Scientist: The target is an HPt domain-containing protein from an unclassified Pseudomonas, and the binder is a nanobody.

Target sequence: MDALLLPVALREVFISTLRADIQRIEIALDTGNTLHAAQCFHSVAGALGVVNALPLARACVELENQLREQRPGSGLELQARQLAQRLTLFLDQLEQ

Starting nanobody: QVQLQESGGGLVQAGGSLRLSCAASGGTSSIGQMGWFRQAPGKEREFVAASYWNVDITYYADSVRGRFTISRDNAKNTVYLEMNSLKPEDTAVYYCAAIRLASPRITKPEDARFWGQGTQVTVSS

Where is the site?

Colleague: It is a mostly helical surface, drawn from target residues R19 to D30 and L78 to Q96. All structures and outcomes here are computed predictions, not assay measurements. Numbering runs sequentially along each chain, with no antibody scheme.

Scientist: Does mutating the nanobody with S29->I + V55->P + R100->N leave binding intact?

Colleague: No, it is predicted to impair binding severely. In the starting design, S29 makes a backbone hydrogen bond with target R81, V55 rests against target Q85, and R100 forms salt bridges with target E26 and D30. The variant has no reliable pose. Asparagine lacks arginine's charge and proline constrains the backbone, so either may contribute.

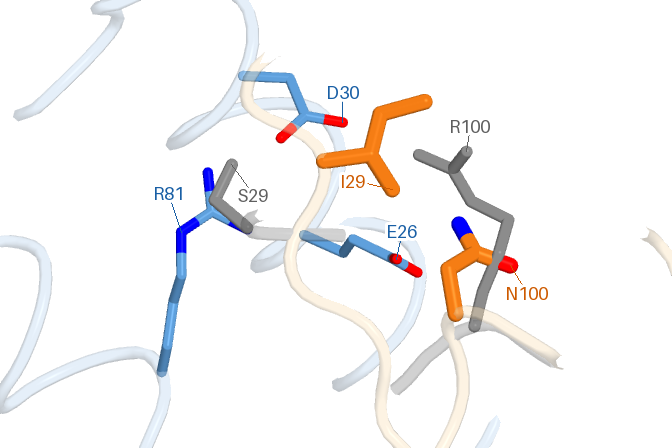
R100->N and S29->I overlaid on the earlier pose near target E26, D30 and R81, with old side chains gray, new ones orange and target residues blue. These views use one predicted model apiece and draw its polar contacts as dashes; a bond that most other predictions lack is treated as absent in the text.

Scientist: Classify G32->K + L101->V as affinity-enhancing, affinity-reducing or neutral.

Colleague: Strongly affinity-reducing, by prediction. Binder G32 only grazes target Q85, while L101 in CDR3 lies against target E26 and R81. The new contacts are uncertain, but lysine may crowd the interface, and valine may lack leucine's reach.

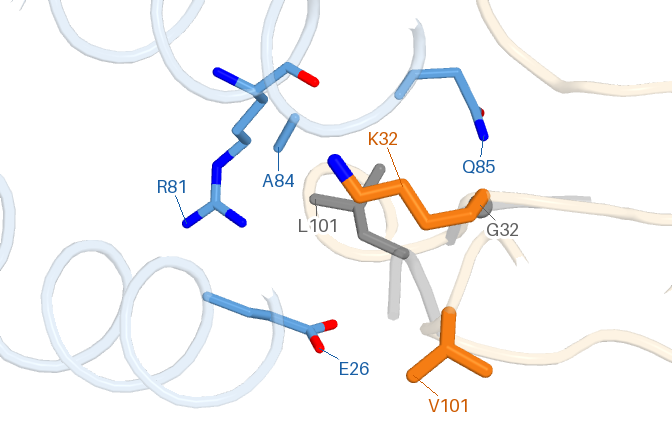
L101->V and G32->K overlaid near target E26, R81, A84 and Q85.

Scientist: Will S29->G + Y52->F let the binder engage the target more strongly?

Colleague: No, far less strongly in the model, with no dependable placement. Binder Y52 covers target Q85 and L89 and hydrogen-bonds to target D92. Phenylalanine lacks the hydroxyl for that bond, though glycine could also loosen CDR1.

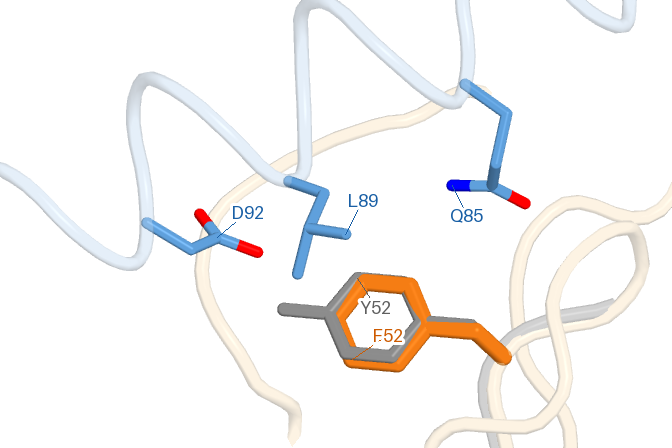
Y52->F overlaid near target Q85, L89 and D92.

Scientist: Suppose someone swaps in V55->M + L101->M + R105->L. Is that an upgrade?

Colleague: No, a large predicted downgrade, and the pose is unresolved. Flexible methionines may fit less snugly than the branched V55 and L101 they replace. Losing binder R105 also removes a positive charge beside target D92.

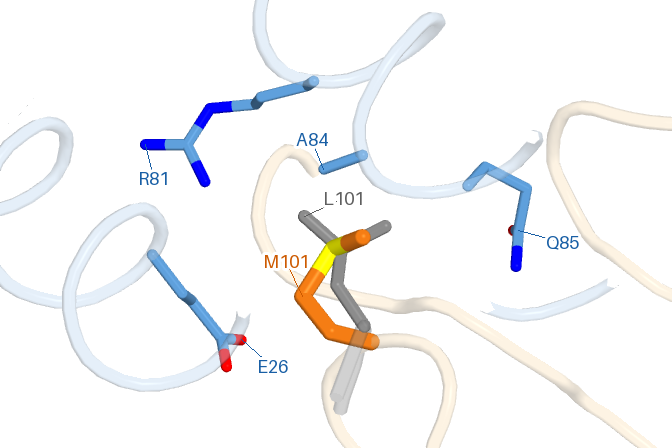
L101->M overlaid near target E26, R81, A84 and Q85.

Scientist: Does Y52->L + R100->I + R105->M do anything to binding at all?

Colleague: Yes, it greatly weakens predicted binding. The original side chains meet the target's acidic E26, D30 and D92. No trustworthy pose emerges, plausibly because hydrophobic replacements offer those carboxylates neither charge nor hydrogen-bond donors.

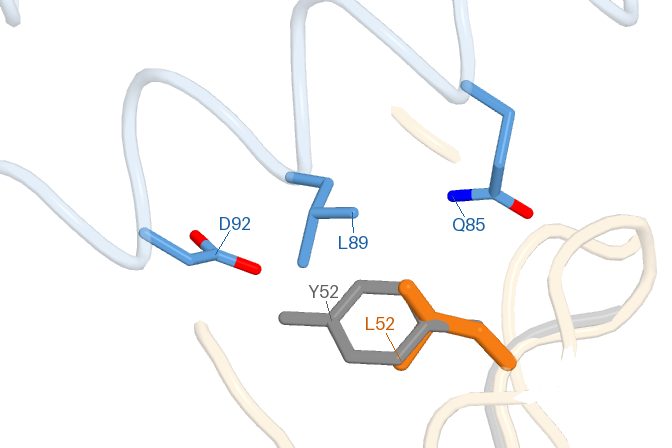
Y52->L overlaid near target Q85, L89 and D92.

Scientist: Does binding survive S30->N + R100->Q + P104->E?

Colleague: No, it is expected to suffer badly. Binder S30 is peripheral, but R100 pairs with target E26 and D30, and binder P104 leans on target R19. Glutamine cannot keep the salt bridges, and losing proline may relax CDR3. Glutamate might seem to suit R19, but there is no credible pose to support that pairing.

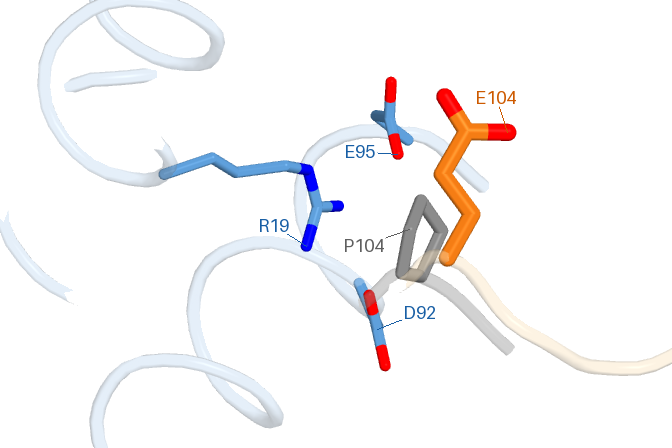
P104->E overlaid near target R19, D92 and E95.

Scientist: How would you classify the effect of R100->H + R105->G on affinity?

Colleague: Sharply affinity-reducing, as computed, with the placement left uncertain. Both arginines contact acidic target residues. Histidine is shorter and mostly neutral, and glycine has no side chain to lay against target D92, so lost charge complementarity is a reasonable inference.

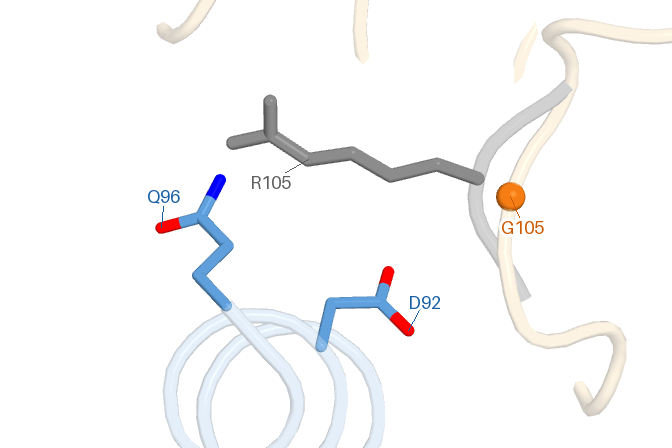
R105->G overlaid near target D92 and Q96.

Scientist: Will G32->R + R100->K + R105->K make the binder hold on more strongly?

Colleague: No, the predicted hold is much weaker, and the new contacts cannot be assigned. The lysines keep the charge, so charge at those positions alone is not enough. Target E26 and D30 may need arginine's broad guanidinium group, or a bulky replacement for binder G32 may not fit near target Q85.

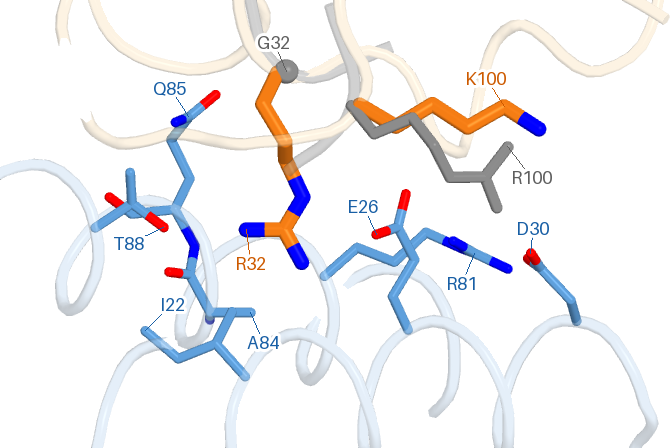
G32->R and R100->K overlaid near target E26, D30, R81 and Q85.

Scientist: Would swapping in N54->L + V55->T + R105->K be an upgrade?

Colleague: Yes, a predicted upgrade, and it becomes the best design so far. Binder L54 keeps asparagine's contacts with target Q82 and Q85 and also reaches target R81, perhaps because leucine suits the aliphatic stretches of those side chains. T55 makes a backbone hydrogen bond with target Q85, where valine simply packs. K105 stays against target D92 and adds a backbone bond there.

Backbone bonds also appear from binder G32 to target Q85 and from binder A102 to target E26. The loops seem to seat better, though no single mutation can take the credit.

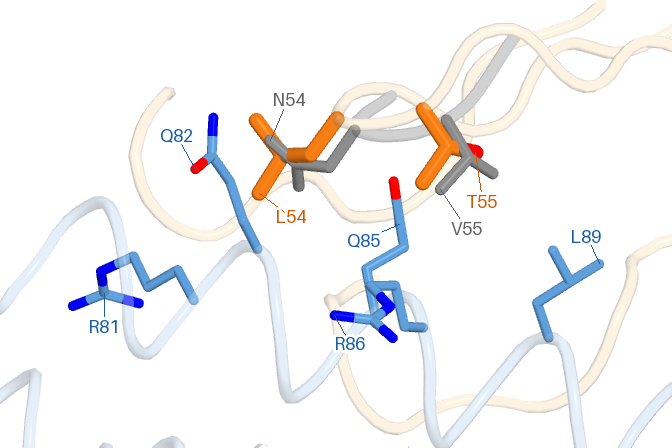
N54->L and V55->T with target R81, Q82, Q85, R86 and L89.

Scientist: On that new background, does S30->R + G32->E + L54->F leave binding intact?

Colleague: No, modelled binding drops steeply, without a settled pose. All three side chains grow. Glutamate may disturb binder G32's backbone bond to target Q85, and a rigid ring may not fit where leucine meets target R81 and Q82.

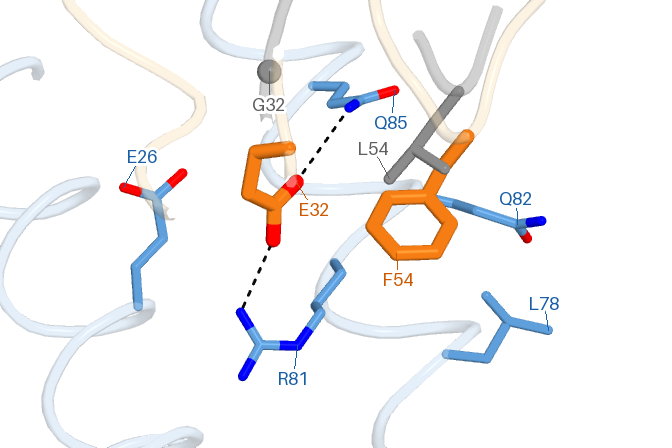
L54->F and G32->E with target E26, L78, R81, Q82 and Q85.

Scientist: Is G32->A + T55->S + I57->Y affinity-enhancing, affinity-reducing or neutral?

Colleague: Affinity-reducing by a wide predicted margin. Binder G32 and T55 make backbone bonds with target Q85, and binder I57 touches target L89. The variant cannot be placed reliably. Even a methyl may crowd position 32, or tyrosine may be too large at 57.

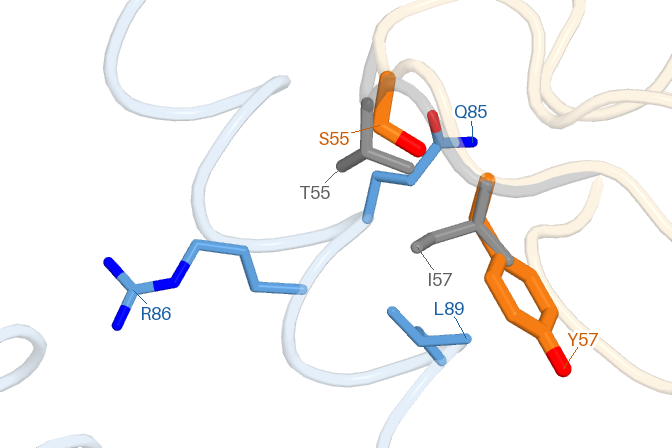
T55->S and I57->Y overlaid near target Q85, R86 and L89.

Scientist: Will I57->S + I99->V let the binder engage more strongly?

Colleague: Yes, more strongly by prediction, making this the best design so far. Binder S57 still touches target L89, and neither isoleucine nor valine at binder position 99 contacts the target steadily. These contacts don't explain the gain, and either mutation could be responsible.

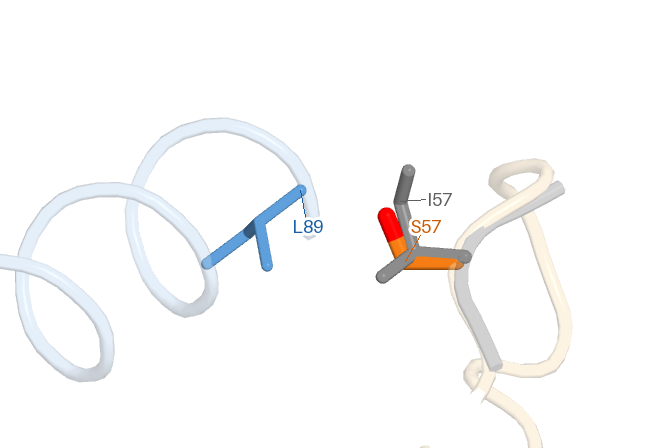
I57->S with target L89.

Scientist: Suppose Y52->K + S57->P + L101->V goes on top of that. An upgrade?

Colleague: No, a major downgrade in the model, with no clear pose. Binder L101 now nestles among target E26, R81, A84 and Q85, a space valine may underfill. Lysine also removes the ring lying over target L89, and proline could distort CDR2.

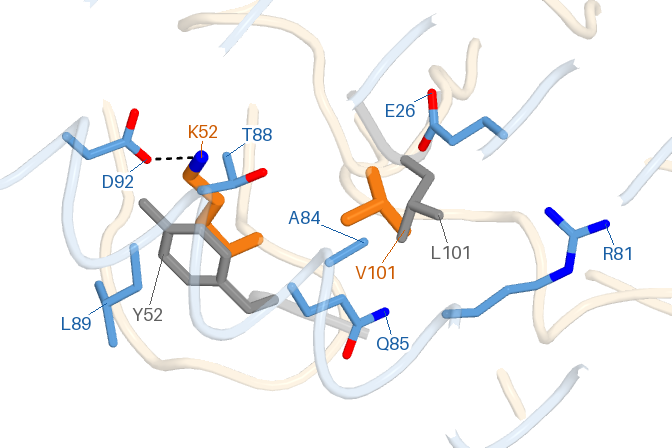
L101->V and Y52->K with target E26, R81, A84, Q85, L89 and D92.

Scientist: Does S30->K + T55->N + P104->R affect binding at all?

Colleague: Yes, computed binding is far weaker. Binder T55 both packs against and bonds to target Q85, a fit asparagine may alter. Replacing binder P104 could put a positive charge beside target R19. With the pose uncertain, these remain guesses.

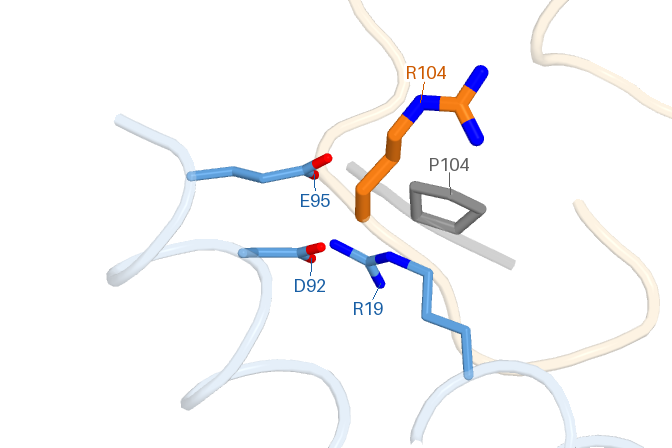
P104->R overlaid near target R19, D92 and E95.

Scientist: Is binding preserved with Y52->R + L54->G?

Colleague: No, it is predicted to be heavily impaired. Glycine removes the side chain lying along target R81, Q82 and Q85. Arginine could in principle pair with target D92, but it gives up tyrosine's ring, and no convincing arrangement appears.

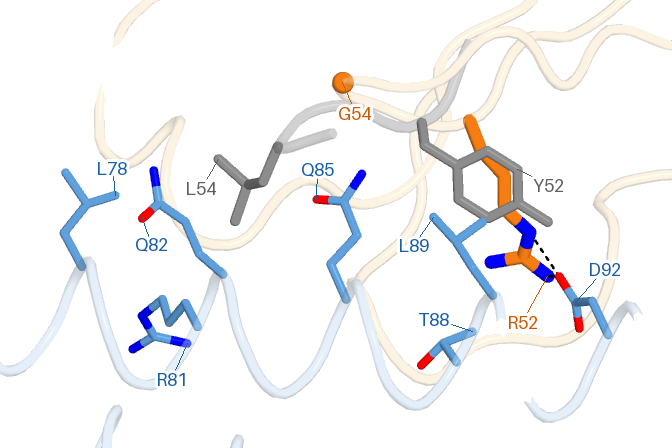
Y52->R and L54->G with target R81, Q82, Q85, L89 and D92.

Scientist: Which affinity class does Y52->F + S57->A fall into?

Colleague: Affinity-reducing, and greatly so in the prediction. Here the pose holds: F52 still covers target Q85 and L89, and A57 still meets target L89. But the hydrogen bond from position 52 to target D92 disappears, as does binder L101's packing against target Q85. That suggests tyrosine's hydroxyl matters, although serine's is removed too.

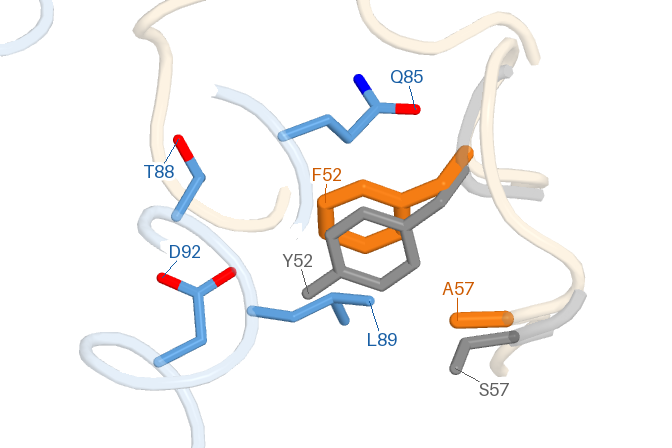
Y52->F and S57->A with target Q85, T88, L89 and D92.

Scientist: Will Y52->N + W53->N give stronger engagement?

Colleague: No, far weaker engagement is expected, and the pose is undetermined. Asparagine is probably too short to span target L89 and D92 as tyrosine does. Binder W53 makes a backbone bond with target Q85, and its ring may help shape that loop.

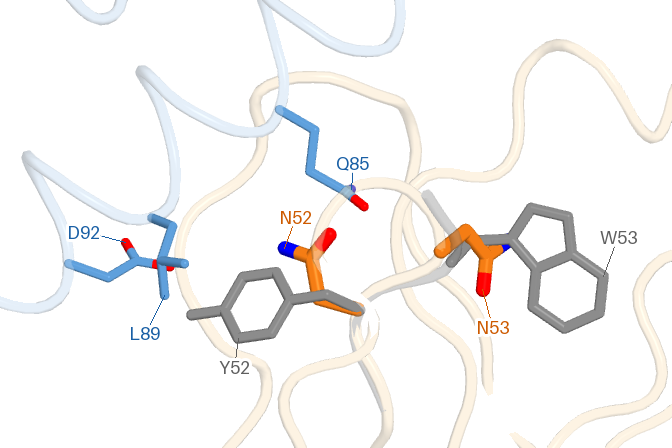
Y52->N and W53->N overlaid near target Q85, L89 and D92.

Scientist: Which design is best overall?

Colleague: The one carrying N54->L + V55->T + I57->S + I99->V + R105->K. It is predicted to bind far better than the start, with a confidently modelled interface.

Final sequence: QVQLQESGGGLVQAGGSLRLSCAASGGTSSIGQMGWFRQAPGKEREFVAASYWLTDSTYYADSVRGRFTISRDNAKNTVYLEMNSLKPEDTAVYYCAAVRLASPKITKPEDARFWGQGTQVTVSS

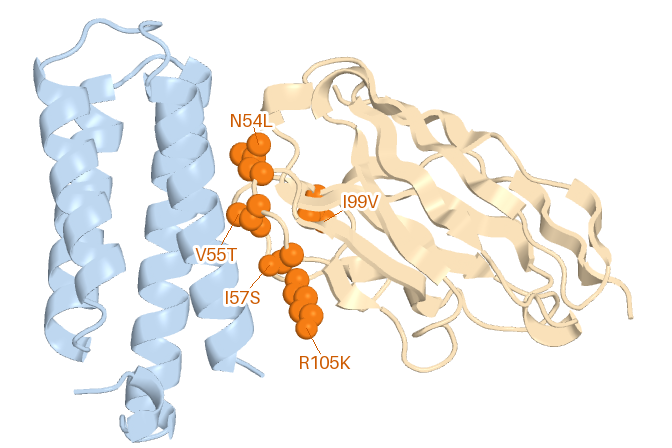
The whole final complex, with the target pale blue, the binder pale orange and side chains that differ from the start as orange spheres.

Scientist: So what does this target want from a binder?

Colleague: The predictions favor backbone hydrogen bonds to target Q85 from binder G32, W53, L54 and T55, with leucine at 54 also packing along that helix. They favor an aromatic ring with a hydroxyl at binder position 52, serving target L89 and D92, and they accommodate a small serine at 57.

In CDR3, they favor arginine at 100 for target E26 and D30, leucine at 101 between the helices, a small alanine at 102 against target I22 and Q23, proline at 104 against target R19, and lysine at 105 beside target D92.

They argue against enlarging binder G32, stripping positive charge from CDR3, putting proline into CDR2, or replacing binder Y52, R100, L101 or P104. Every variant combines mutations, so these preferences are inferred from recurring patterns rather than isolated effects.